The starting design is a 63-residue minibinder that lays its first strand alongside a strand of its target, a bacterial protein-L-isoaspartate O-methyltransferase. Backbone hydrogen bonds join the strands, while the binder's first helix and second strand cover the surface on either side.

Target sequence: MLADIVQITRDTRFETGRAQLSQRVTAAMAKVPRHRFVPPELERHAYANRPLPIGMGQTISQPFIVALMTDLLEIKPGDRVLEVGTGSGYQAAVLAELAAAVYTIEIVEPLARQATERLKVLGYRNVVTRTGDGYAGWPDQAPFDGIMGFVPLTGGPR

Starting design: MKIEEVLKKVKKLLKLFEEFKGKALALVLFSENNKFIYRITKDKDIFELKKEVEKFLKEEEKK

Predicted starting complex, target first:
């Protein structure tokens, strides 16, 4: 997984403007147990640089995309981050290693419930989850230093 | 694909970024075969992002 992230970061440097990711991001990617965020039948594939199905027509993003999106926010330890589209909770867990707090919103209620429980069991105490329309933001918890959005082109609920 | 619905979602995220005076917005638009990834750190980047998103969406529609 990490070797693939490093190689793809170099190979895409002219598109992204980044020849390498910050050490904080690569350390977070090494620490967060991605295999705990995939269905049990897919655990052996968890660390391949591929999206994997997680149910409800949703996927866990490929490791490189998670790492790049995290790096693009340039998170400081005191930062508060809003994520629109919790999915499995994997991206939120990676953000939680870097930020003071992560606020994440998922419109698909069964996914939101599963992610909430998973993040709690794994000990990500600085992640706050909500079922709802993330494009409306989270006014009660605003302001945020960083915002991350995942928008499928098929017009899905995310 | 409904281009207007995707653009509406992107515009809502941009509005949140402006309202919060945030340091950064990271955005990915994705399909099965393609991804569009963009980072905004300044309000003036918003106009350029809207143009690039529209261009990307029109190209995806032709597939």
């Amino acid at each position: 997984m990490l070797a693939d992230i490093v190689q793809i970061t170099r190979d895409t440097r002219f598109e992204t403007g980044r020849a390498q990711l910050s050490q904080r991001v690569t350390a977070a990617m090494a620490k967060v147990p991605r295999h705990r965020f995939v269905p049990p039948e897919l655990e052996r594939h968890a660390y391949a640089n591929r999206p994997l199905p997680i149910g409800m027509g949703q996927t866990i993003s490929q490791p490189f995309i998670v790492a790049l999106m995290t790096d693009l926010l340039e998170i400081k330890p005191g930062d508060r981050v809003l994520e629109v589209g919790t999915g499995s909770g994997y991206q939120a867990a990676v953000l939680a290693e870097l930020a003071a707090a992560v606020y994440t919103i998922e419109i698909v209620e069964p996914l939101a419930r599963q992610a909430t429980e998973r993040l709690k069991v794994l000990g990500y105490r600085n992640v706050v989850t909500r079922t709802g329309d993330g494009y409306a933001g989270w006014p009660d918890q605003a302001p945020f230093d960083g915002i991350m959005g995942f928008v499928p082109l098929t017009g899905g609920p995310r | 694909m409904k281009i207007e619905e995707v653009l509406k979602k992107v515009k809502k995220l941009l509005k949140l970024f402006e309202e919060f005076k945030g340091k950064a917005l990271a955005l990915v638009l994705f399909s099965e075969n393609n991804k569009f990834i963009y980072r905004i750190t300044k309000d003036k980047d918003i106009f350029e992002l809207k143009k690039e998103v529209e261009k990307f969406l029109k190209e995806e529609e032709k597939k």

All structures and binding effects here are computed predictions, so experiments might show something different.

## Variant 1

Problem: Binder Lys23 forms a salt bridge with target Asp79 and a backbone hydrogen bond with target Asp145. Binder Ala24 and Leu29 touch target Leu73 and Val151, respectively. Do K23P, A24Y and L29R leave binding unchanged?

Solution: No, predicted binding drops sharply, and the binder cannot be placed reliably. Proline may disrupt backbone pairing, tyrosine may crowd the strand, or arginine may suit its nonpolar neighbor poorly. The starting design remains the working design.

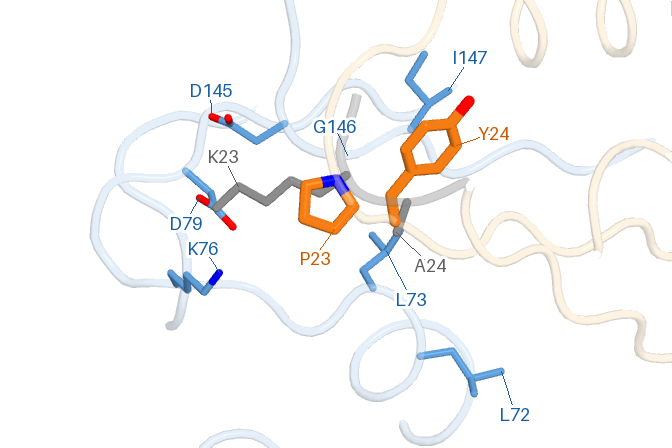
A24Y and K23P near target Leu73, Asp79 and Asp145, with old side chains gray, new ones orange and target residues blue. Here and below, any dashes link polar atoms that lie close in one sampled model; the text goes by what most predictions agree on, which may be fewer bonds.

## Variant 2

Problem: Binder Leu16 rests against target Gly137, Ala24 against target Leu73, and Ala26 against target Met69 and Leu73. Does binding get worse or better with L16A, A24S and A26V?

Solution: Worse, most likely. Ala16 only grazes the target, Ser24 trades packing for a hydrogen bond to target Leu73's backbone, and Val26 adds target Leu72. Lost nonpolar contact at 16 and 24 may outweigh that gain.

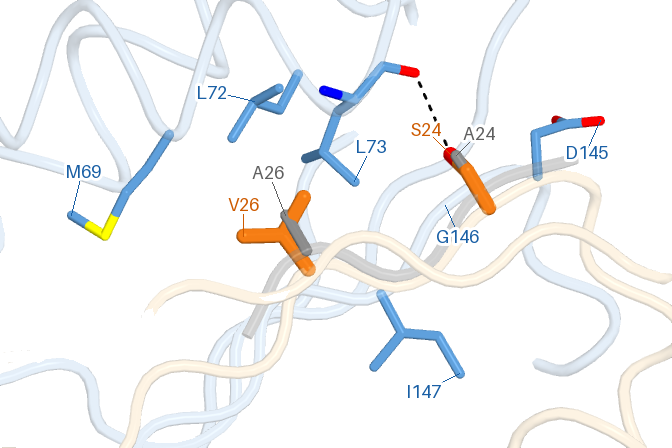
A26V and A24S beside target Met69, Leu72 and Leu73.

## Variant 3

Problem: Phe17, in the binder's first helix, brushes target Ile147; Glu60, in the second, touches target Leu153. Would you keep or drop the variant with F17L and E60I?

Solution: Drop it; predicted binding suffers badly, and no dependable pose emerges. The modest original contacts do not explain so large a loss.

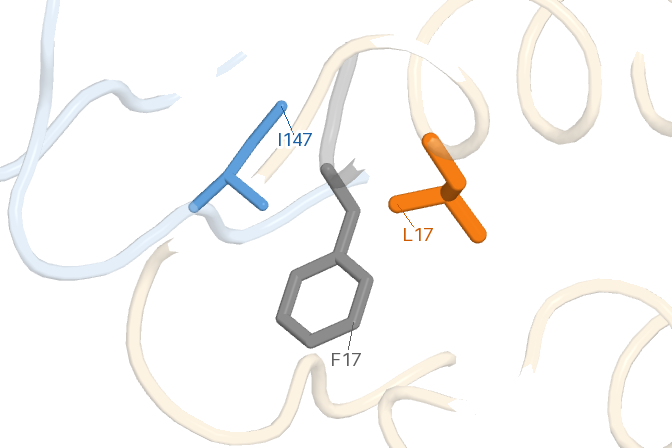
F17L next to target Ile147.

## Variant 4

Problem: Binder Phe20 nestles among target Ala142, Pro143, Phe144 and Ile147, while binder Leu29 meets target Val151. How would F20G and L29V change engagement with the target?

Solution: They leave modelled engagement about the same and are not carried forward. Gly20 loses the ring's contacts, and Val29 shifts to target Leu153. New contacts nearby may compensate: binder Lys21 touches target Pro143, and binder Gly22 bonds to the backbone of target Phe144.

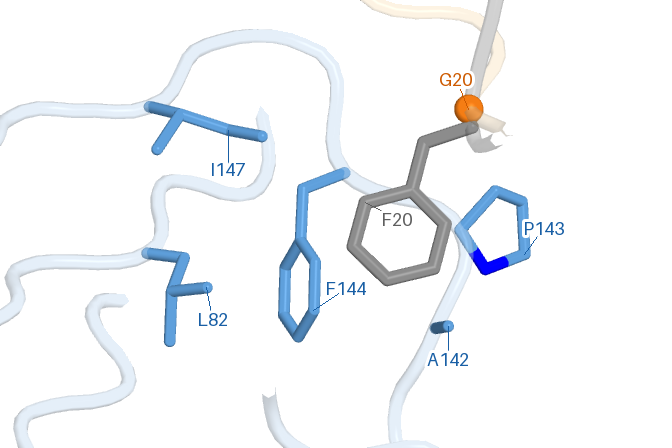
F20G among target Ala142, Pro143, Phe144 and Ile147.

## Variant 5

Problem: Binder Phe17 lightly touches target Ile147, and binder Lys23, in the loop before the first strand, engages target Asp79 and Asp145. Do F17G and K23I give better affinity than the working design has?

Solution: No, predicted affinity is far poorer, and the pose is uncertain. Glycine may loosen the helix, and isoleucine cannot form a salt bridge.

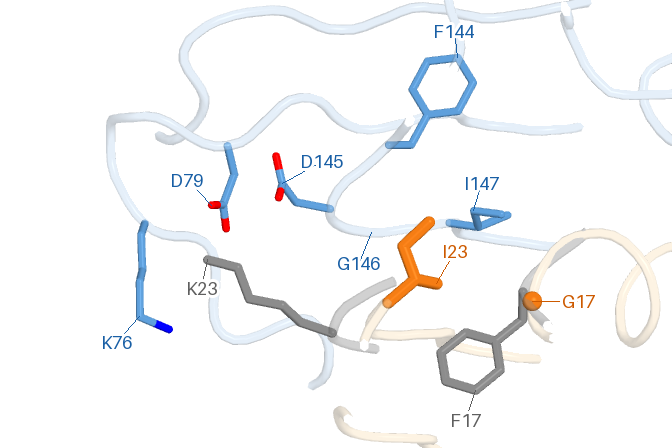
K23I and F17G near target Asp79, Asp145 and Ile147.

## Variant 6

Problem: Binder Lys12, Leu16 and Leu25 lie against target Tyr135, Gly137 and Ile147, respectively. Suppose K12H, L16H and L25F are introduced. What happens to binding?

Solution: It probably weakens greatly. With no trustworthy pose, new contacts are unknown. Polar histidine may be a poor replacement for leucine, or the larger ring at 25 may not fit.

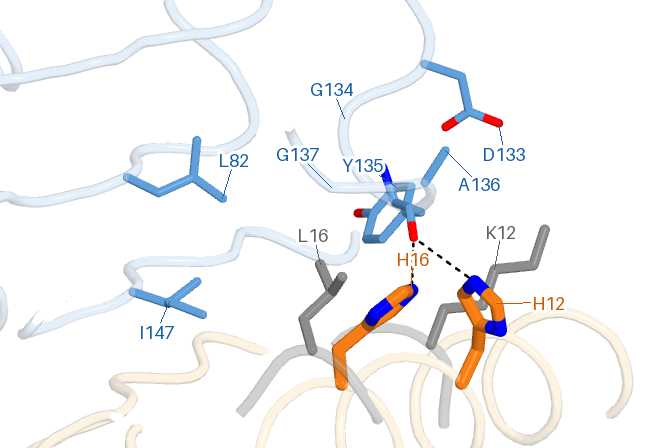
L16H and K12H facing target Asp133, Tyr135 and Gly137.

## Variant 7

Problem: On the binder's first strand, Ala26 touches target Met69 and Leu73, Leu29 meets target Val151, and Phe30 covers target Phe150 through Pro152. Do A26V, L29Q and F30D leave binding unchanged?

Solution: No, computed binding goes down, and the pose shifts. Val26 makes only glancing contact, Gln29 hydrogen-bonds to target Ser61 and takes over position 30's backbone pairing, and Asp30 touches target Leu153. Losing nonpolar anchors plausibly lets the strand slip.

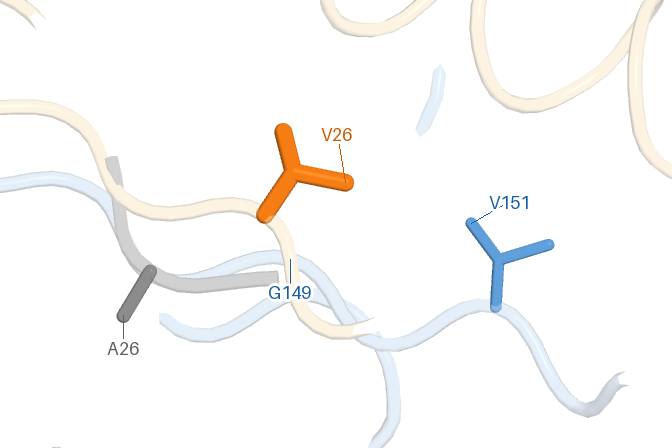
A26V near target Gly149 and Val151, with the old binder overlaid on the new pose.

## Variant 8

Problem: Binder Leu16 touches target Gly137, while binder Lys23 and Arg39 form salt bridges with target Asp79 and Glu74, respectively. Is binding worse or better with L16I, K23I and R39H?

Solution: Much worse, most likely, and the binder's placement is unresolved. Removing positive charges that face acidic target residues is a plausible cause, though isoleucine at 16 could contribute.

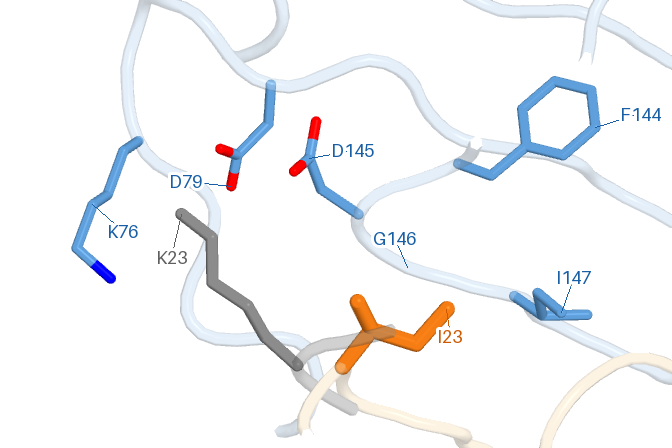
K23I near target Lys76, Asp79 and Asp145.

## Variant 9

Problem: Met1, at the binder's tip, and Val6, in its first helix, both lean on target Leu153. Would you keep or drop the variant with M1E and V6I?

Solution: Drop it; binding is expected to suffer. Ile6 retains the contact, but Glu1 finds no lasting partner. A charged side chain probably covers the target's leucine less well than methionine, although the substitutions are not tested separately.

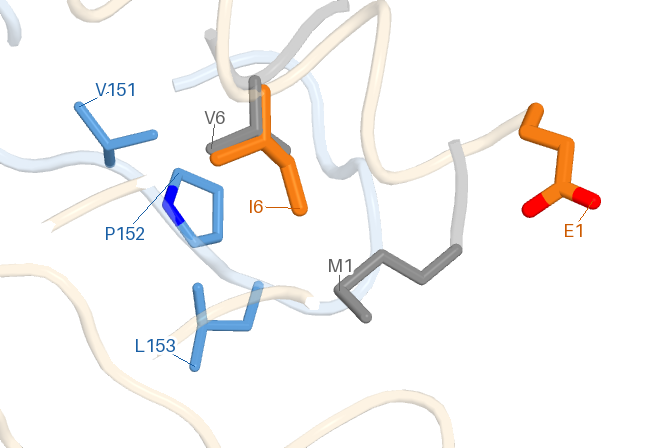
V6I and M1E around target Val151, Pro152 and Leu153.

## Variant 10

Problem: Binder Leu16 meets target Gly137, Gly22 skims target Phe144 and Asp145, and Phe30 covers target Phe150 through Pro152. How would L16R, G22I and F30K change engagement?

Solution: They weaken predicted engagement severely, leaving no credible pose. Charges at 16 and 30 probably suit these largely nonpolar surfaces poorly, and isoleucine may strain the loop.

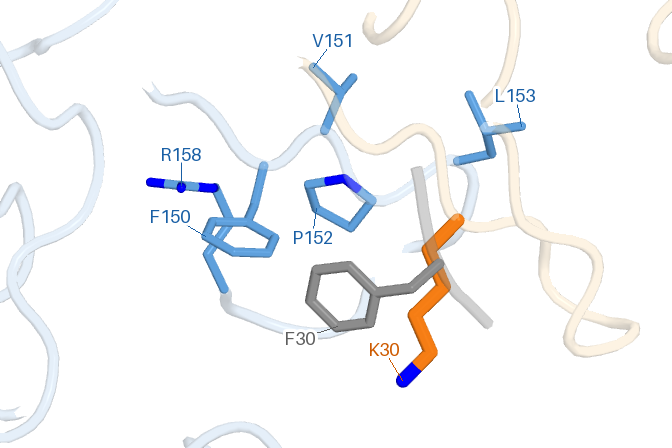
F30K against target Phe150, Val151 and Pro152.

## Variant 11

Problem: Arg39, on the binder's second strand, hydrogen-bonds to target Leu72's backbone and pairs with target Glu74. Binder Lys12 and Phe56 touch target Tyr135 and Leu153, respectively. Do K12H, R39S and F56Y improve on the working design's affinity?

Solution: No, modelled affinity is poorer. His12 still meets target Tyr135, but Tyr56 loses its contact, and Ser39 touches target Leu72 without the hydrogen bond or salt bridge. Serine is probably too short to replace arginine, though it may share the blame.

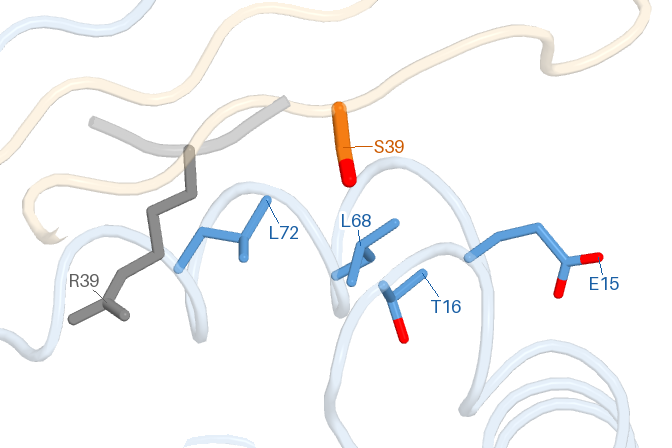
R39S near target Leu68 and Leu72, with the old binder superimposed on the new pose.

## Variant 12

Problem: Binder Lys12 touches target Tyr135, Lys23 engages target Asp79 and Asp145, and Leu57 meets target Leu153. Suppose K12I, K23P and L57V are introduced. What happens to binding?

Solution: It probably weakens a great deal, and no convincing complex is predicted. Every variant so far that replaces Lys23 fares this way, suggesting its charge matters beside the target's aspartates.

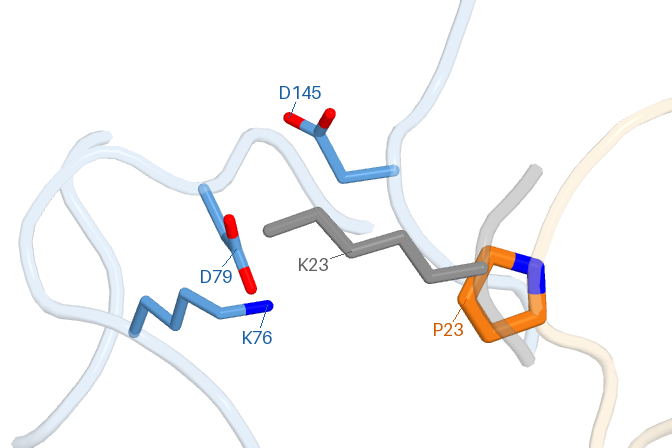
K23P beside target Lys76, Asp79 and Asp145.

## Variant 13

Problem: Binder Lys12 rests on target Tyr135, Lys21 has no stable target partner, and Ala26 faces target Met69 and Leu73. Do K12R, K21Q and A26V leave binding unchanged?

Solution: No, predicted binding goes up, and this becomes the working design. Arg12 keeps target Tyr135 and adds a salt bridge to target Asp133, Val26 gains target Leu72, and Gln21 stays free. Arginine's reach and valine's extra bulk may both help. The losses in variants 2 and 7, which also carry A26V, thus probably reflect their other substitutions.

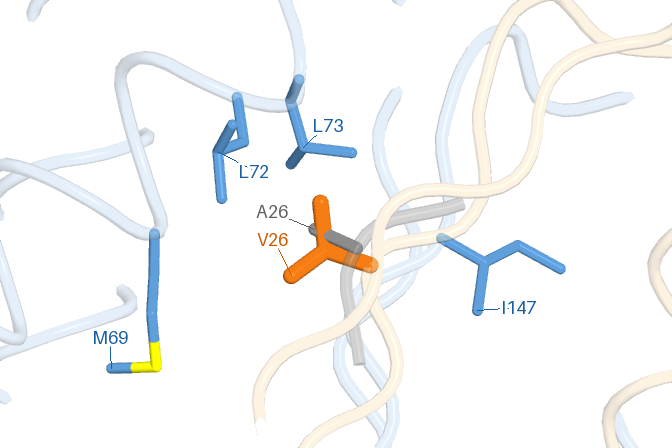
A26V among target Met69, Leu72, Leu73 and Ile147.

## Variant 14

Problem: Binder Gly22 grazes target Phe144 and Asp145, while binder Ala24 touches target Leu73 and pairs with target Ile147's backbone. Does binding get worse or better with G22A and A24V?

Solution: Better, most likely, and both join the working design. Ala22 reaches target Ile147, Val24 preserves the old contacts, and binder Phe20 gains target Leu82 and Gly137. Small nonpolar additions seem to fill space without disturbing strand pairing.

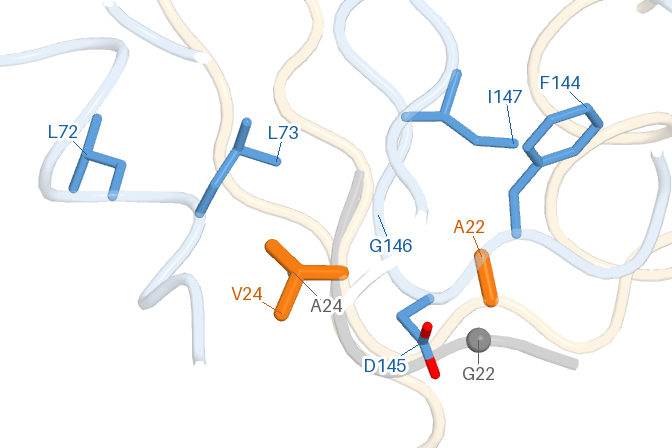
A24V and G22A near target Leu73, Phe144 and Ile147.

## Variant 15

Problem: Binder Val10 now touches target Val151, Phe30 contacts target Phe150 through Pro152 and Arg158, and Arg39 engages target Leu72 and Glu74. Would you keep or drop the variant with V10L, F30L and R39I?

Solution: Drop it; computed binding suffers heavily, and the pose becomes unreliable. Leucine may not replace the broad aromatic surface at 30, and isoleucine cannot supply arginine's polar bonds. Crowding at 10 is also possible.

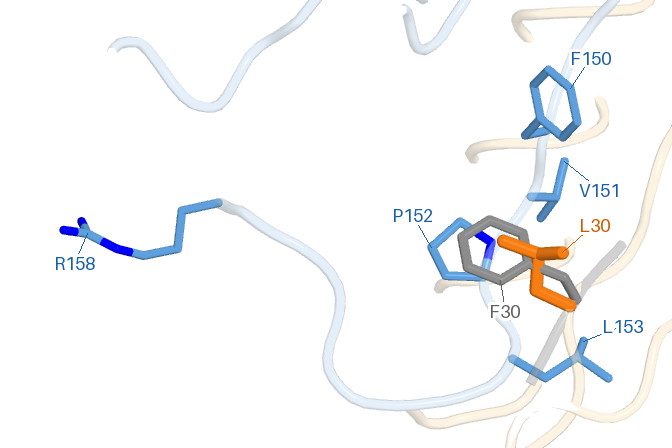
F30L beside target Phe150, Pro152 and Arg158.

## Variant 16

Problem: Binder Glu19 has no lasting target contact, Leu27 skims target Gly149 and Val151, and Val28 sits against target Met69 and Phe150. How would E19D, L27F and V28E change engagement?

Solution: They strengthen predicted engagement and enter the working design. Phe27 settles against target Gly149, Glu28 loses target Phe150 but keeps Met69 and its backbone bonds, and Asp19 stays free. Binder Lys2 and Lys9 gain hydrogen bonds to the backbone of target Leu153 and Gly155, respectively. The ring may fill the space over target Gly149; the contacts show no clear benefit from glutamate.

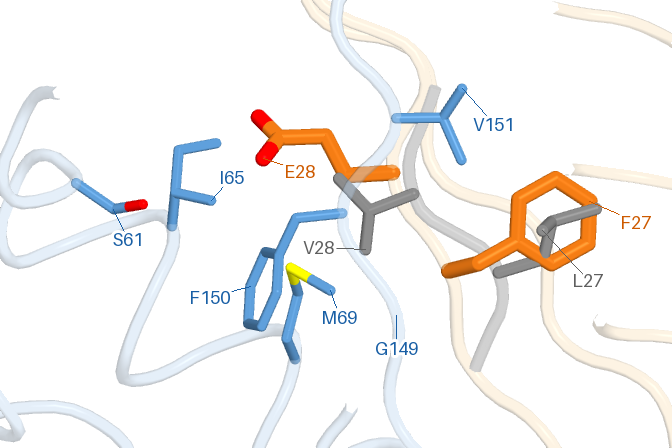
V28E and L27F around target Met69, Gly149 and Phe150.

## Variant 17

Problem: Binder Val6 touches target Val151 and Leu153. Binder Lys9 lies along target Tyr135 and Val151 and bonds to the backbone of target Gly155 and Gly156; binder Lys63 is free. Do V6A, K9N and K63R give better affinity than the working design has?

Solution: No, expected affinity is far poorer. Ala6 keeps only target Leu153, Asn9 keeps only target Tyr135, and Arg63 remains free. Binder Met1 and Lys2 also release target Leu153. The shorter side chains probably cannot hold this target loop.

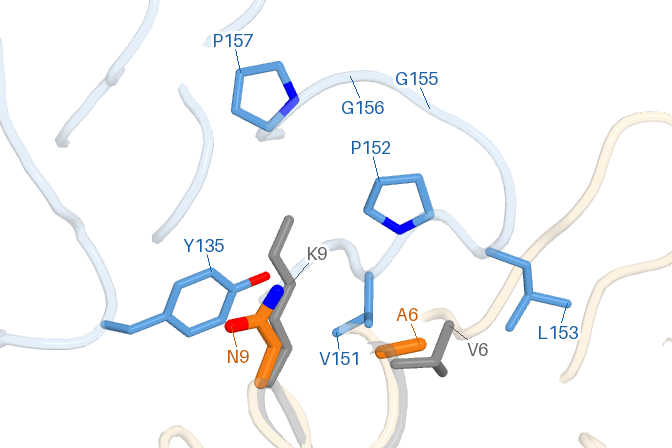
K9N and V6A near target Tyr135, Val151, Leu153 and Gly156.

## Variant 18

Problem: Binder Lys23 now makes both a salt bridge and a backbone hydrogen bond with target Asp145, and binder Leu29 touches target Val151. Suppose K23P and L29V are introduced. What happens to binding?

Solution: It probably weakens sharply. Pro23 touches target Asp145 without either bond, and Val29 moves to target Leu153. Because L29V is tolerated in variant 4, proline, with neither a charge nor a backbone NH, is the likelier cause.

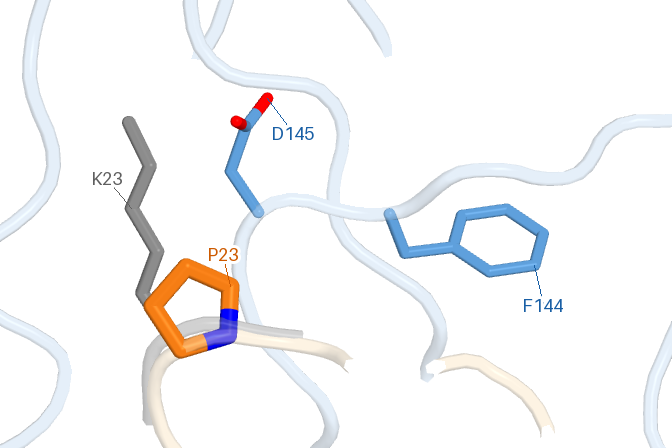
K23P next to target Phe144 and Asp145.

## The resulting design

The best design is variant 16, predicted to bind far better than the start. It carries K12R, E19D, K21Q, G22A, A24V, A26V, L27F and V28E.

Final sequence: MKIEEVLKKVKRLLKLFEDFQAKVLVFELFSENNKFIYRITKDKDIFELKKEVEKFLKEEEKK

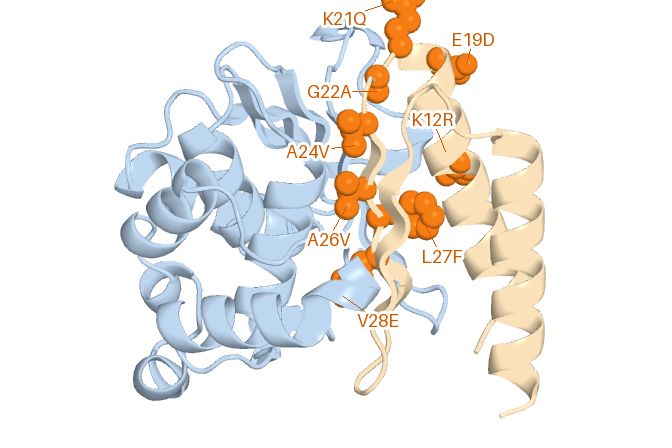
The whole final complex, with the target pale blue, the binder pale orange and side chains that differ from the start as orange spheres.

## What this target wants

The predictions favor a binder whose residues 23 to 30 pair backbone to backbone with target Asp145 through Leu153. Side-chain preferences are less certain, since every substitution comes with others. Compact nonpolar residues suit binder positions 22, 24 and 26, against target Ile147, Leu73, Leu72 and Met69. Phenylalanine is favored at 27 and 30, and leucine at 16, 25 and 29, while 28 accepts glutamate.

Around that strand, the predictions favor long, positive binder side chains: Lys9 reaching the target's Gly155 and Gly156, Arg12 by target Asp133, Lys23 by target Asp145 and Arg39 by target Glu74. Nonpolar binder residues at 1 and 6 cover target Leu153.

They disfavor variants that put proline or isoleucine at binder position 23, shorten the side chains at 9 or 39, or replace Leu16, Phe17 or Phe30.